# Side-chain requirements for a minibinder against a Sphingomonas ABM domain

The site on this ABM domain-containing protein from Sphingomonas poses a problem of mixed chemistry. It is largely helical, and its alanines, leucines and valine lie among acidic and basic side chains. A binder has to cover the nonpolar surface while accommodating charges of both signs around it.

Target sequence: MTHLRLWRFDVPAATEERFVEAYCADGDWARLFGSAEGFLKTELWRESDGAYVTADYWRTREDFERFQSALGVAYRALDTELEGISGTEVFLGAFDLVT

Starting minibinder, 88 residues: NKKWEIDEADFRELLRLLLKAGRLPLSPEERKLYEEGEKAFIEMAKIMNKAEAEGEEEKVKFSPKTLAIAKKFMEVMRKKVAAAAAAQ

Co-folded model of the target and the binder:
């Protein structure tokens, strides 16, 4: 079943443009990890209060877990390179599609 | 002792070049090399991650093909990124 992960970001105004470039659907995260097996897409959403939410879609929960287990080094490396532009981030949850 | 044939500084530079060059106009040949470089980066990251998880970081080995692609990618993209930075 489709697996969804949501993050919320309180992005500083000074880095907002760079944040959008990195986290949008064809941004740095999507380009680097878009070929991971089972990755479907990412979406960037802006809340009415100005905060951002990313929605990451995986074919299955197991595909995400394999990615996390196999590519943690790459994930942490990218996170470090983008440190300072993302602001405060909070994991909102992981969800499986009910069909 | 060197843990990887491409050290951590090289791995970080590879990532920085992927990010910077990914935003530049690339010729068809440069785009092909860029895509190969992405795959090489991901393959290297998988090998490193497995070794780290197993406490065997000194046993990391990359295939000759992966190393050749990574080195060619860095050579070409360093010049591309430097040229773009100089034009700013």
């Amino acid at each position: 079943m489709t697996h969804l992960r949501l993050w919320r970001f309180d992005v500083p105004a000074a880095t907002e443009e760079r944040f959008v470039e990195a986290y949008c659907a064809d941004g740095d995260w999507a380009r680097l990890f878009g070929s991971a097996e089972g990755f479907l897409k990412t979406e960037l959403w802006r809340e009415s209060d100005g905060a951002y939410v990313t929605a990451d879609y995986w074919r299955t929960r197991e595909d995400f877990e394999r990615f996390q287990s196999a590519l943690g080094v790459a994930y942490r490396a990218l996170d470090t390179e983008l440190e300072g532009i993302s602001g405060t981030e909070v994991f909102l949850g992981a969800f499986d599609l009910v069909t | 002792n060197k843990k990887w044939e491409i050290d951590e500084a090289d791995f970080r530079e590879l990532l920085r070049l992927l990010l910077k060059a990914g935003r530049l106009p690339l010729s068809p040949e440069e785009r092909k090399l860029y895509e190969e470089g992405e795959k090489a980066f991901i393959e290297m990251a998988k090998i490193m991650n497995k070794a780290e998880a197993e406490g065997e970081e000194e046993k990391v080995k990359f295939s000759p093909k992966t190393l050749a692609i990574a080195k060619k990618f860095m050579e070409v993209m360093r010049k591309k990124v430097a040229a773009a930075a100089a034009a700013q």

All structures and effects on binding described here came from computational prediction, and none was measured at the bench. Each variant was made from, and compared with, the best design at that point, called the incumbent.

The starting design met the target with two helices. Helix 1 ran from binder Phe11, on target Val73, past target Ala77, Leu78 and Glu81 to binder Arg23, beside target Asp28. Helix 2 lay against target Leu32, Phe33 and the stretch from Ser69 to Arg76.

## Helix 1 along Leu78 and Asp28 of the target

The first variant carried Leu15Phe, and predicted affinity fell sharply. Binder Leu15 had rested against target Ala77, Leu78 and Glu81, whereas the phenylalanine variant could not be placed on the target with confidence. A rigid ring was probably too bulky for the space between the helices.

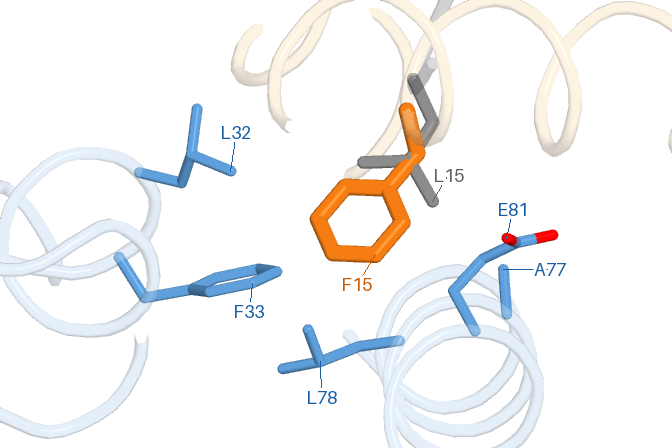
Leu15Phe near target Ala77, Leu78 and Glu81, with the old side chain in gray, the new one in orange and target residues in blue. The close-ups each come from a single predicted structure, whose polar contacts are dashed; the text follows the consensus of the predictions, so the two can differ.

Leu19Tyr was computed to be strongly unfavorable. One turn further along, binder Leu19 had touched target Asp28 and Leu78. No reliable complex emerged with tyrosine, whose longer ring and hydroxyl may not have fitted where a compact hydrocarbon had.

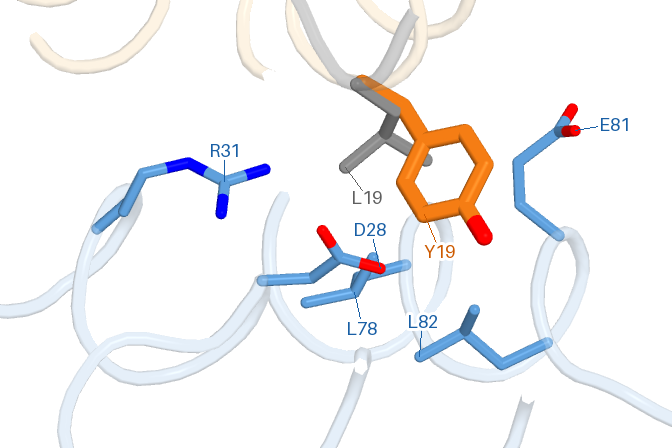
Leu19Tyr superimposed on the earlier design's pose, among target Asp28, Arg31, Leu78 and Glu81.

With Arg23Met, predicted affinity dropped steeply. Binder Arg23 had formed a salt bridge with target Asp28, although it also lay near the like charge of target Arg31. Methionine could neither repel the arginine nor pair with the aspartate, and the binding mode became uncertain. This suggested that a polar partner for Asp28 mattered more than relief from the repulsion.

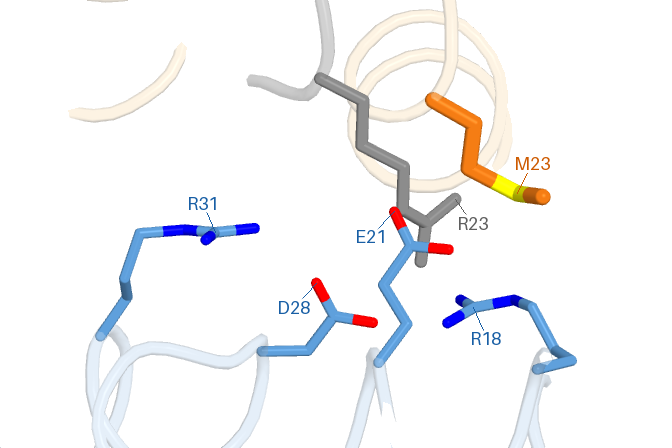
Arg23Met with target Arg18, Glu21, Asp28 and Arg31.

## The contacts with target Glu81 and Ala74

Arg16Glu and Phe41Leu, introduced together, were expected to reduce affinity greatly. Binder Arg16 had lain against target Glu81 in a salt bridge, and binder Phe41 had covered target Leu32 and Ala74. The variant, which had no dependable pose, both reversed a charge next to a carboxylate and removed an aromatic surface. Either edit could have been responsible.

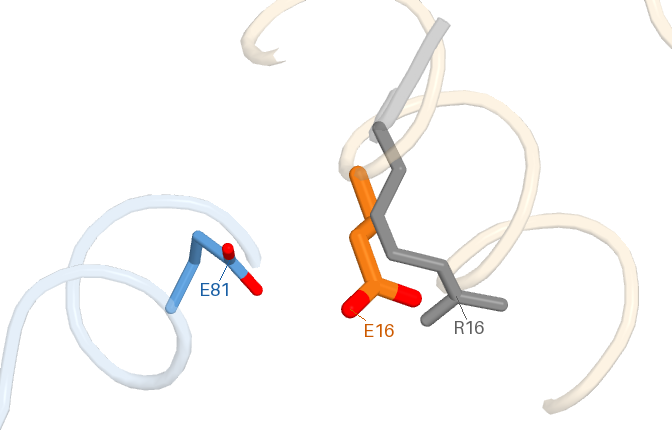
The Arg16Glu edit beside target Glu81.

Arg16Ile on its own was computed to be unfavorable, though less severely. Isoleucine still touched target Glu81 but could not form the salt bridge. On helix 2, binder Phe41, Ala45 and Lys46 lost contact with target Leu32, Ala74 and Leu71, respectively, while binder Asn49 gained a hydrogen bond to the backbone of target Ala70. The ion pair may therefore have helped to seat the binder as a whole.

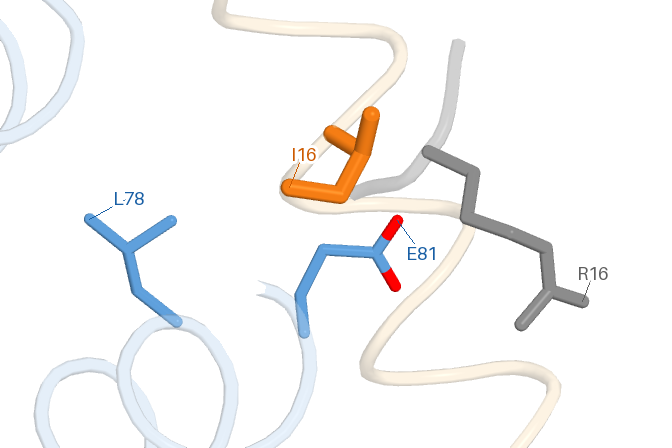
Arg16Ile next to target Leu78 and Glu81.

Ala45Arg brought a large fall in predicted affinity. Binder Ala45 had sat directly against target Ala74, and with arginine there the complex was no longer modelled convincingly. Two facing alanines imply a close approach of the helices, which would leave little room for a long, charged side chain.

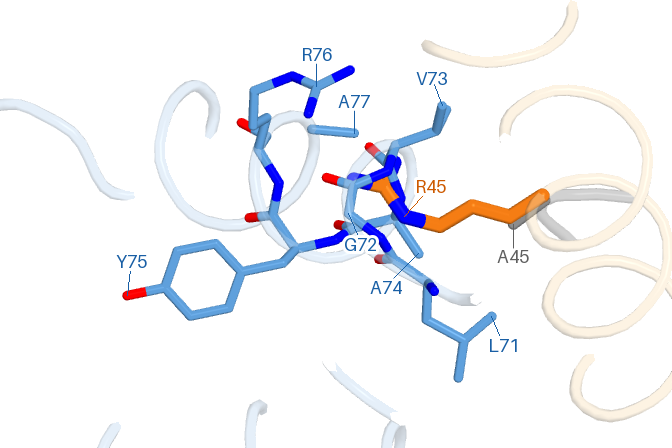
Ala45Arg overlaid on the earlier design's pose, facing the target segment from Leu71 to Ala77.

Phe41Ile, too, was expected to reduce affinity substantially. The ring that had reached target Leu32 and Ala74 gave way to a shorter, β-branched side chain, and no trustworthy pose was found. Because isoleucine is also hydrophobic, the position seemed to depend on the reach or flat shape of phenylalanine.

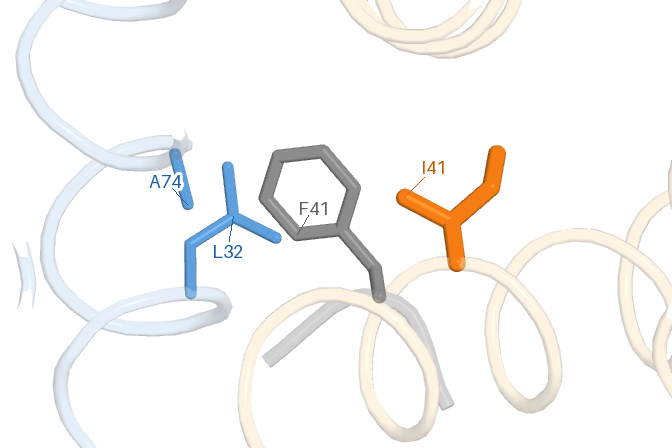
Phe41Ile with target Leu32 and Ala74.

## The polar margins near target Asp28 and Ser69

Arg23Tyr raised predicted affinity, and this variant became the incumbent. In place of the arginine's salt bridge, binder Tyr23 hydrogen-bonded to target Asp28 and to the backbone of target Glu21, and leaned against both residues. Elsewhere, binder Glu38 gained a salt bridge with target Arg31, binder Leu19 reached target Glu81 and binder Ile42 met target Ser35, although binder Phe41 left target Leu32. Tyrosine apparently offered what methionine could not: a polar bond to Asp28 without a positive charge near Arg31.

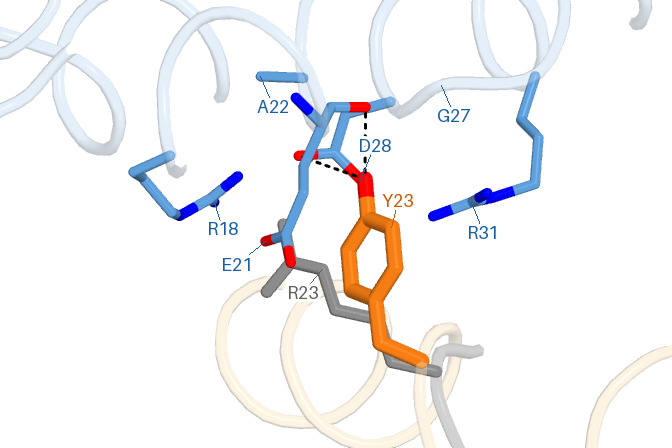
Arg23Tyr among target Arg18, Glu21, Asp28 and Arg31.

Asn49Gln, made on this new background, was computed to be highly unfavorable. Binder Asn49 had hydrogen-bonded to the backbone of target Ser69, Gly72 and Val73 while touching Ala70 and Val73. Glutamine kept the amide but added a methylene, and the binder's placement became unreliable. Backbone groups have little freedom to adjust, so the amide probably had to be held at just the right distance.

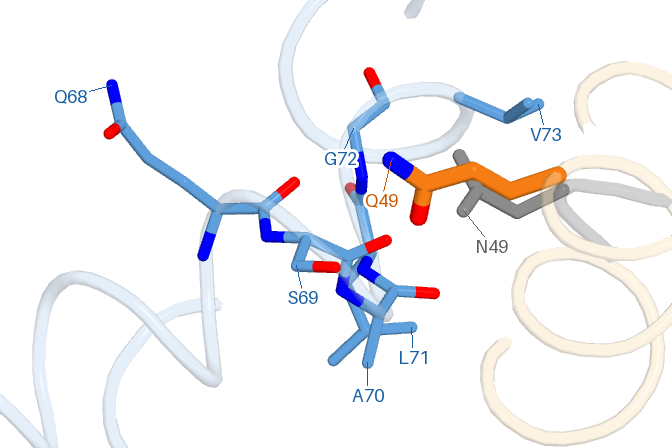
Asn49Gln laid onto the earlier design's pose, alongside target Gln68 to Val73.

When Leu19Glu was combined with Tyr23Arg, predicted affinity fell a long way. Binder Leu19 had contacted target Asp28, Leu78 and Glu81, so glutamate would have brought a negative charge between two others. The return to arginine also gave up the tyrosine's contacts with target Glu21 and Asp28. No credible pose remained, and the effects of the two edits could not be separated.

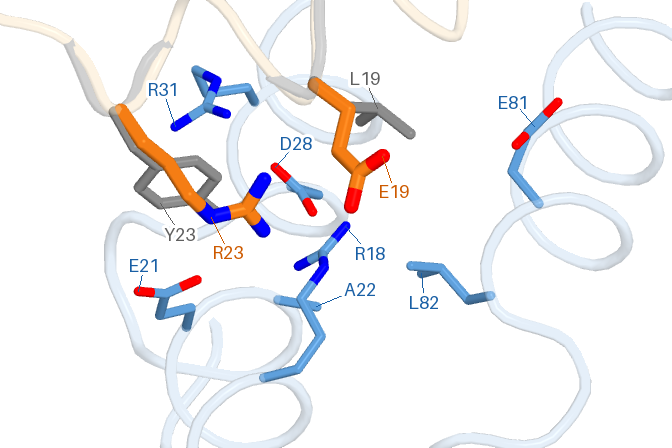
Leu19Glu and Tyr23Arg superimposed on the earlier design's pose, near target Glu21, Asp28, Arg31 and Glu81.

Gly22Arg was expected to enhance affinity greatly and was carried forward with Tyr23. Binder Gly22 had made no consistent contact with the target. Arginine formed a salt bridge with target Asp28, hydrogen-bonded to the backbone of target Asp26 and Gly27, and lay against Gly27 and Arg31. These additions presumably outweighed its proximity to the positive charge of Arg31. Asp28 now had a charged partner as well as the tyrosine hydroxyl.

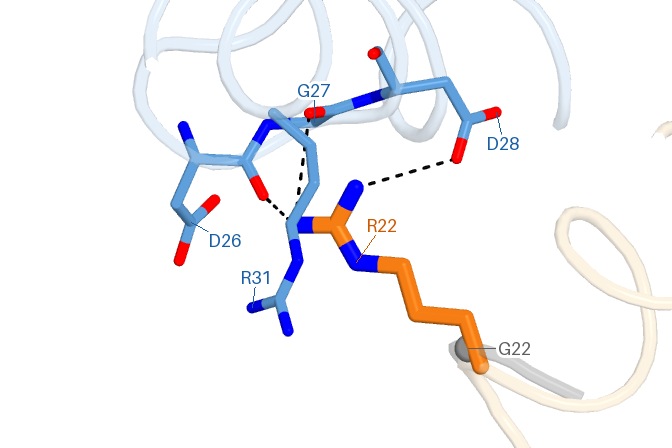
Gly22Arg with target Asp26, Gly27, Asp28 and Arg31.

## The nonpolar surface around target Leu71 and Ala77

For Ile42Phe, the computed effect was strongly unfavorable. Binder Ile42 had spanned target Ser35 and Leu71, whereas phenylalanine kept Ser35 and exchanged Leu71 for Leu32. Across the interface, binder Arg12 parted from target Ala77, and binder Tyr23 no longer rested on target Asp28. The larger ring may have disturbed the fit of both helices.

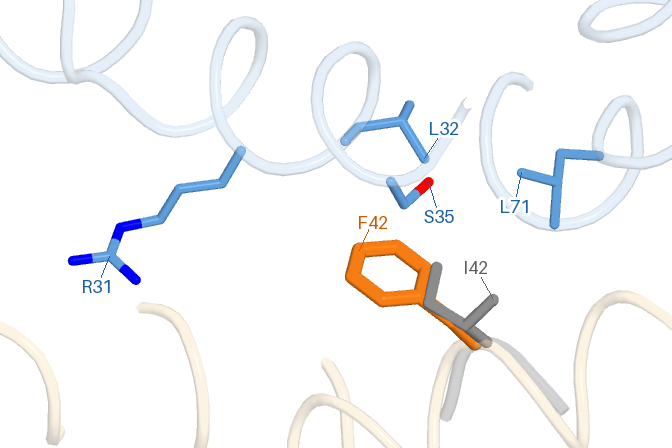
Ile42Phe among target Arg31, Leu32, Ser35 and Leu71.

Predicted affinity also fell markedly with Leu15Trp. In the incumbent, binder Leu15 touched target Ala77 and Glu81. Tryptophan touched Ala77 and Leu78 instead, and binder Arg12 again lost target Ala77. These modest changes did not fully explain so large a penalty, but together with Leu15Phe the result pointed to a space poorly suited to aromatic bulk.

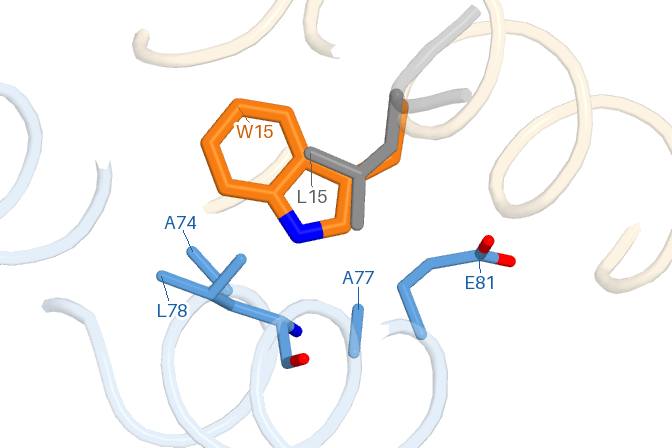
Leu15Trp near target Ala74, Ala77, Leu78 and Glu81.

## The target backbone around Gly27 and Gly72

Arg22Lys was expected to reduce affinity. Lysine preserved the salt bridge with target Asp28, but lacked the arginine's hydrogen bonds to the Asp26 and Gly27 backbone and its contact with Gly27 and Arg31. Neighboring binder Tyr23 also lost its hold on target Asp28. Charge alone thus seemed insufficient, and the broad guanidinium group, with its several donors, probably suited this spot better.

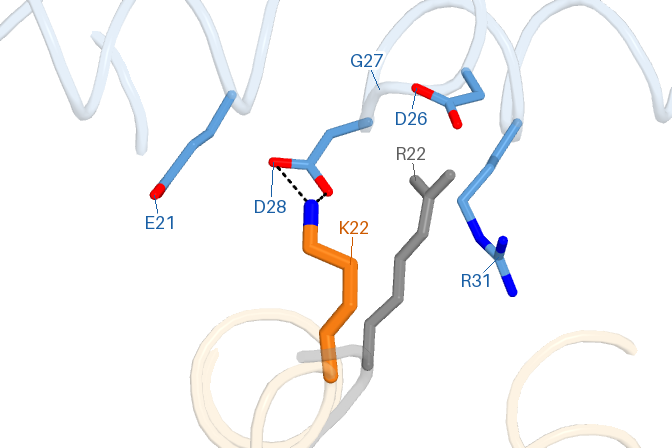
Arg22Lys with target Glu21, Asp26, Gly27, Asp28 and Arg31.

With Ile6Ala and Ala53Gln together, predicted affinity rose, and both edits entered the incumbent. Binder position 6 had no persistent target contact before or after, while binder Gln53 made a hydrogen bond to the backbone of target Ser69 that alanine had not. Binder Phe11 gained target Ala74, and binder Asn49 bonded to the backbone of target Ala70. Against this, binder Arg22 lost its bond to target Gly27 and binder Met48 left target Val73. The glutamine offered a plausible explanation, but neither edit was tested alone.

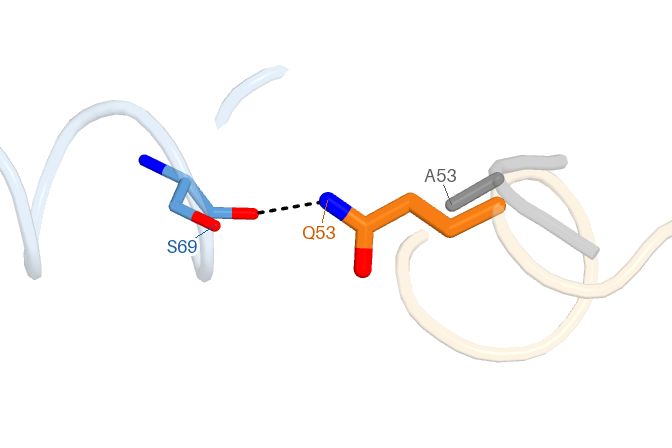
The Ala53Gln edit beside target Ser69.

Asn49Ile was computed to be very unfavorable. Binder Asn49 had been hydrogen-bonded to the backbone of target Ser69, Ala70, Gly72 and Val73, which an isoleucine side chain cannot do. The binder shifted, leaving Ile49 against target Ala36, Phe67 and Leu71. Binder Phe11 moved from target Val73 to Leu71, and binder Leu15 lost target Ala77 and Glu81. The asparagine's bonds had apparently helped to fix the register of the interface.

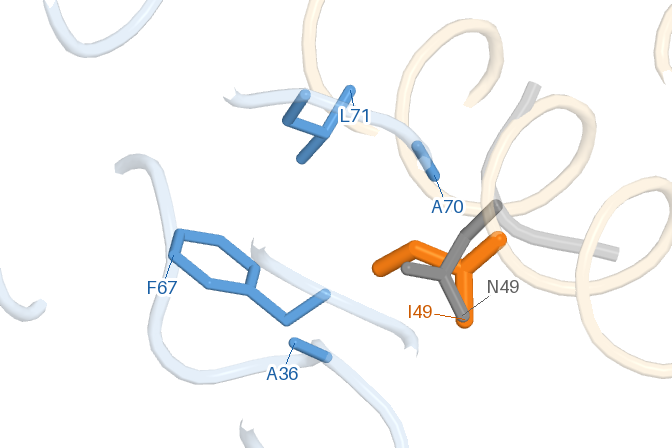
Asn49Ile with the old binder laid onto the new pose, near target Ala36, Phe67, Ala70 and Leu71.

Asn49Leu likewise lowered predicted affinity sharply. Leucine, similar in shape to asparagine, retained the contacts with target Ala70, Leu71 and Val73. The backbone hydrogen bonds disappeared, however, as did that from binder Gln53 to target Ser69. Filling the space was evidently not enough, and with the glutamine and isoleucine results this implied a need for both polarity and short reach.

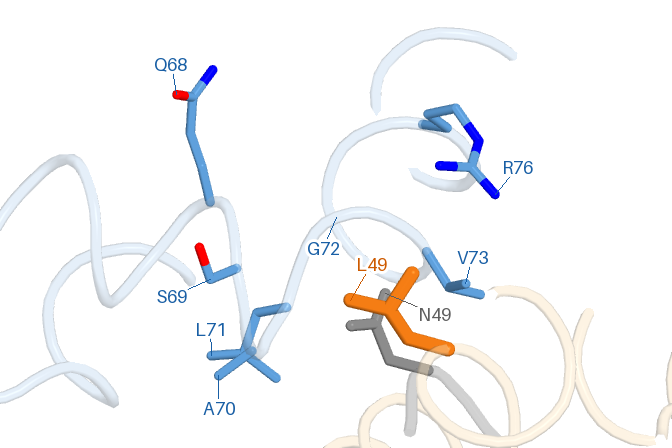
Asn49Leu alongside target Gln68 to Val73 and Arg76.

## The resulting interface

The best design overall carried Ile6Ala, Gly22Arg, Arg23Tyr and Ala53Gln. Its interface was modelled with confidence, and its predicted affinity was far above that of the starting design.

Final sequence: NKKWEADEADFRELLRLLLKARYLPLSPEERKLYEEGEKAFIEMAKIMNKAEQEGEEEKVKFSPKTLAIAKKFMEVMRKKVAAAAAAQ

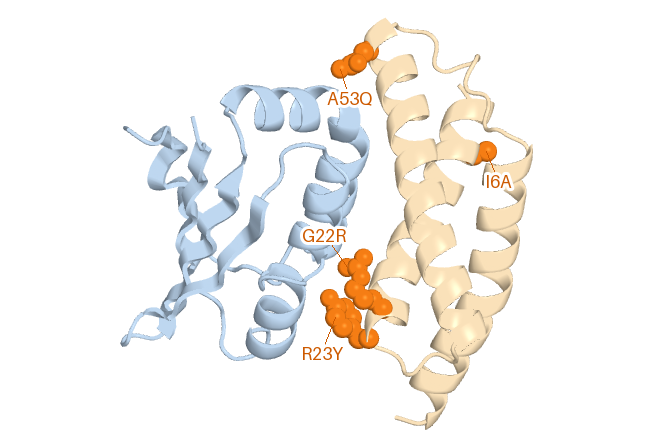
The whole final complex, with the target in pale blue, the binder in pale orange and the side chains that differ from the start as orange spheres.

In the nonpolar center, the predictions favored keeping the existing shapes: binder Leu15 and Leu19 over target Leu78 and its neighbors, Phe41 on target Ala74, Ile42 by target Ser35, and a small residue at position 45. Binder Phe11 covered target Val73, Ala74 and Ala77, but was never varied.

At the charged margin, they favored binder Arg22 and Tyr23 together on target Asp28, and binder Arg16 paired with target Glu81. Salt bridges from binder Glu35 and Glu38 to target Arg31, and from binder Glu52 to target Arg76, were present but untested. Along the target backbone from Ser69 to Val73, the short amide of binder Asn49 was preferred to every replacement tried, with Gln53 a possible support.

The predictions argued against aromatic rings at binder positions 15, 19 and 42, a long charged residue at 45, isoleucine at 41 and lysine in place of Arg22. They also disfavored nonpolar replacements at 16, 23 and 49, and even a slightly longer amide at 49. On these models, the target called for closely fitted hydrophobic side chains in the middle and precisely placed hydrogen-bond donors at its edges.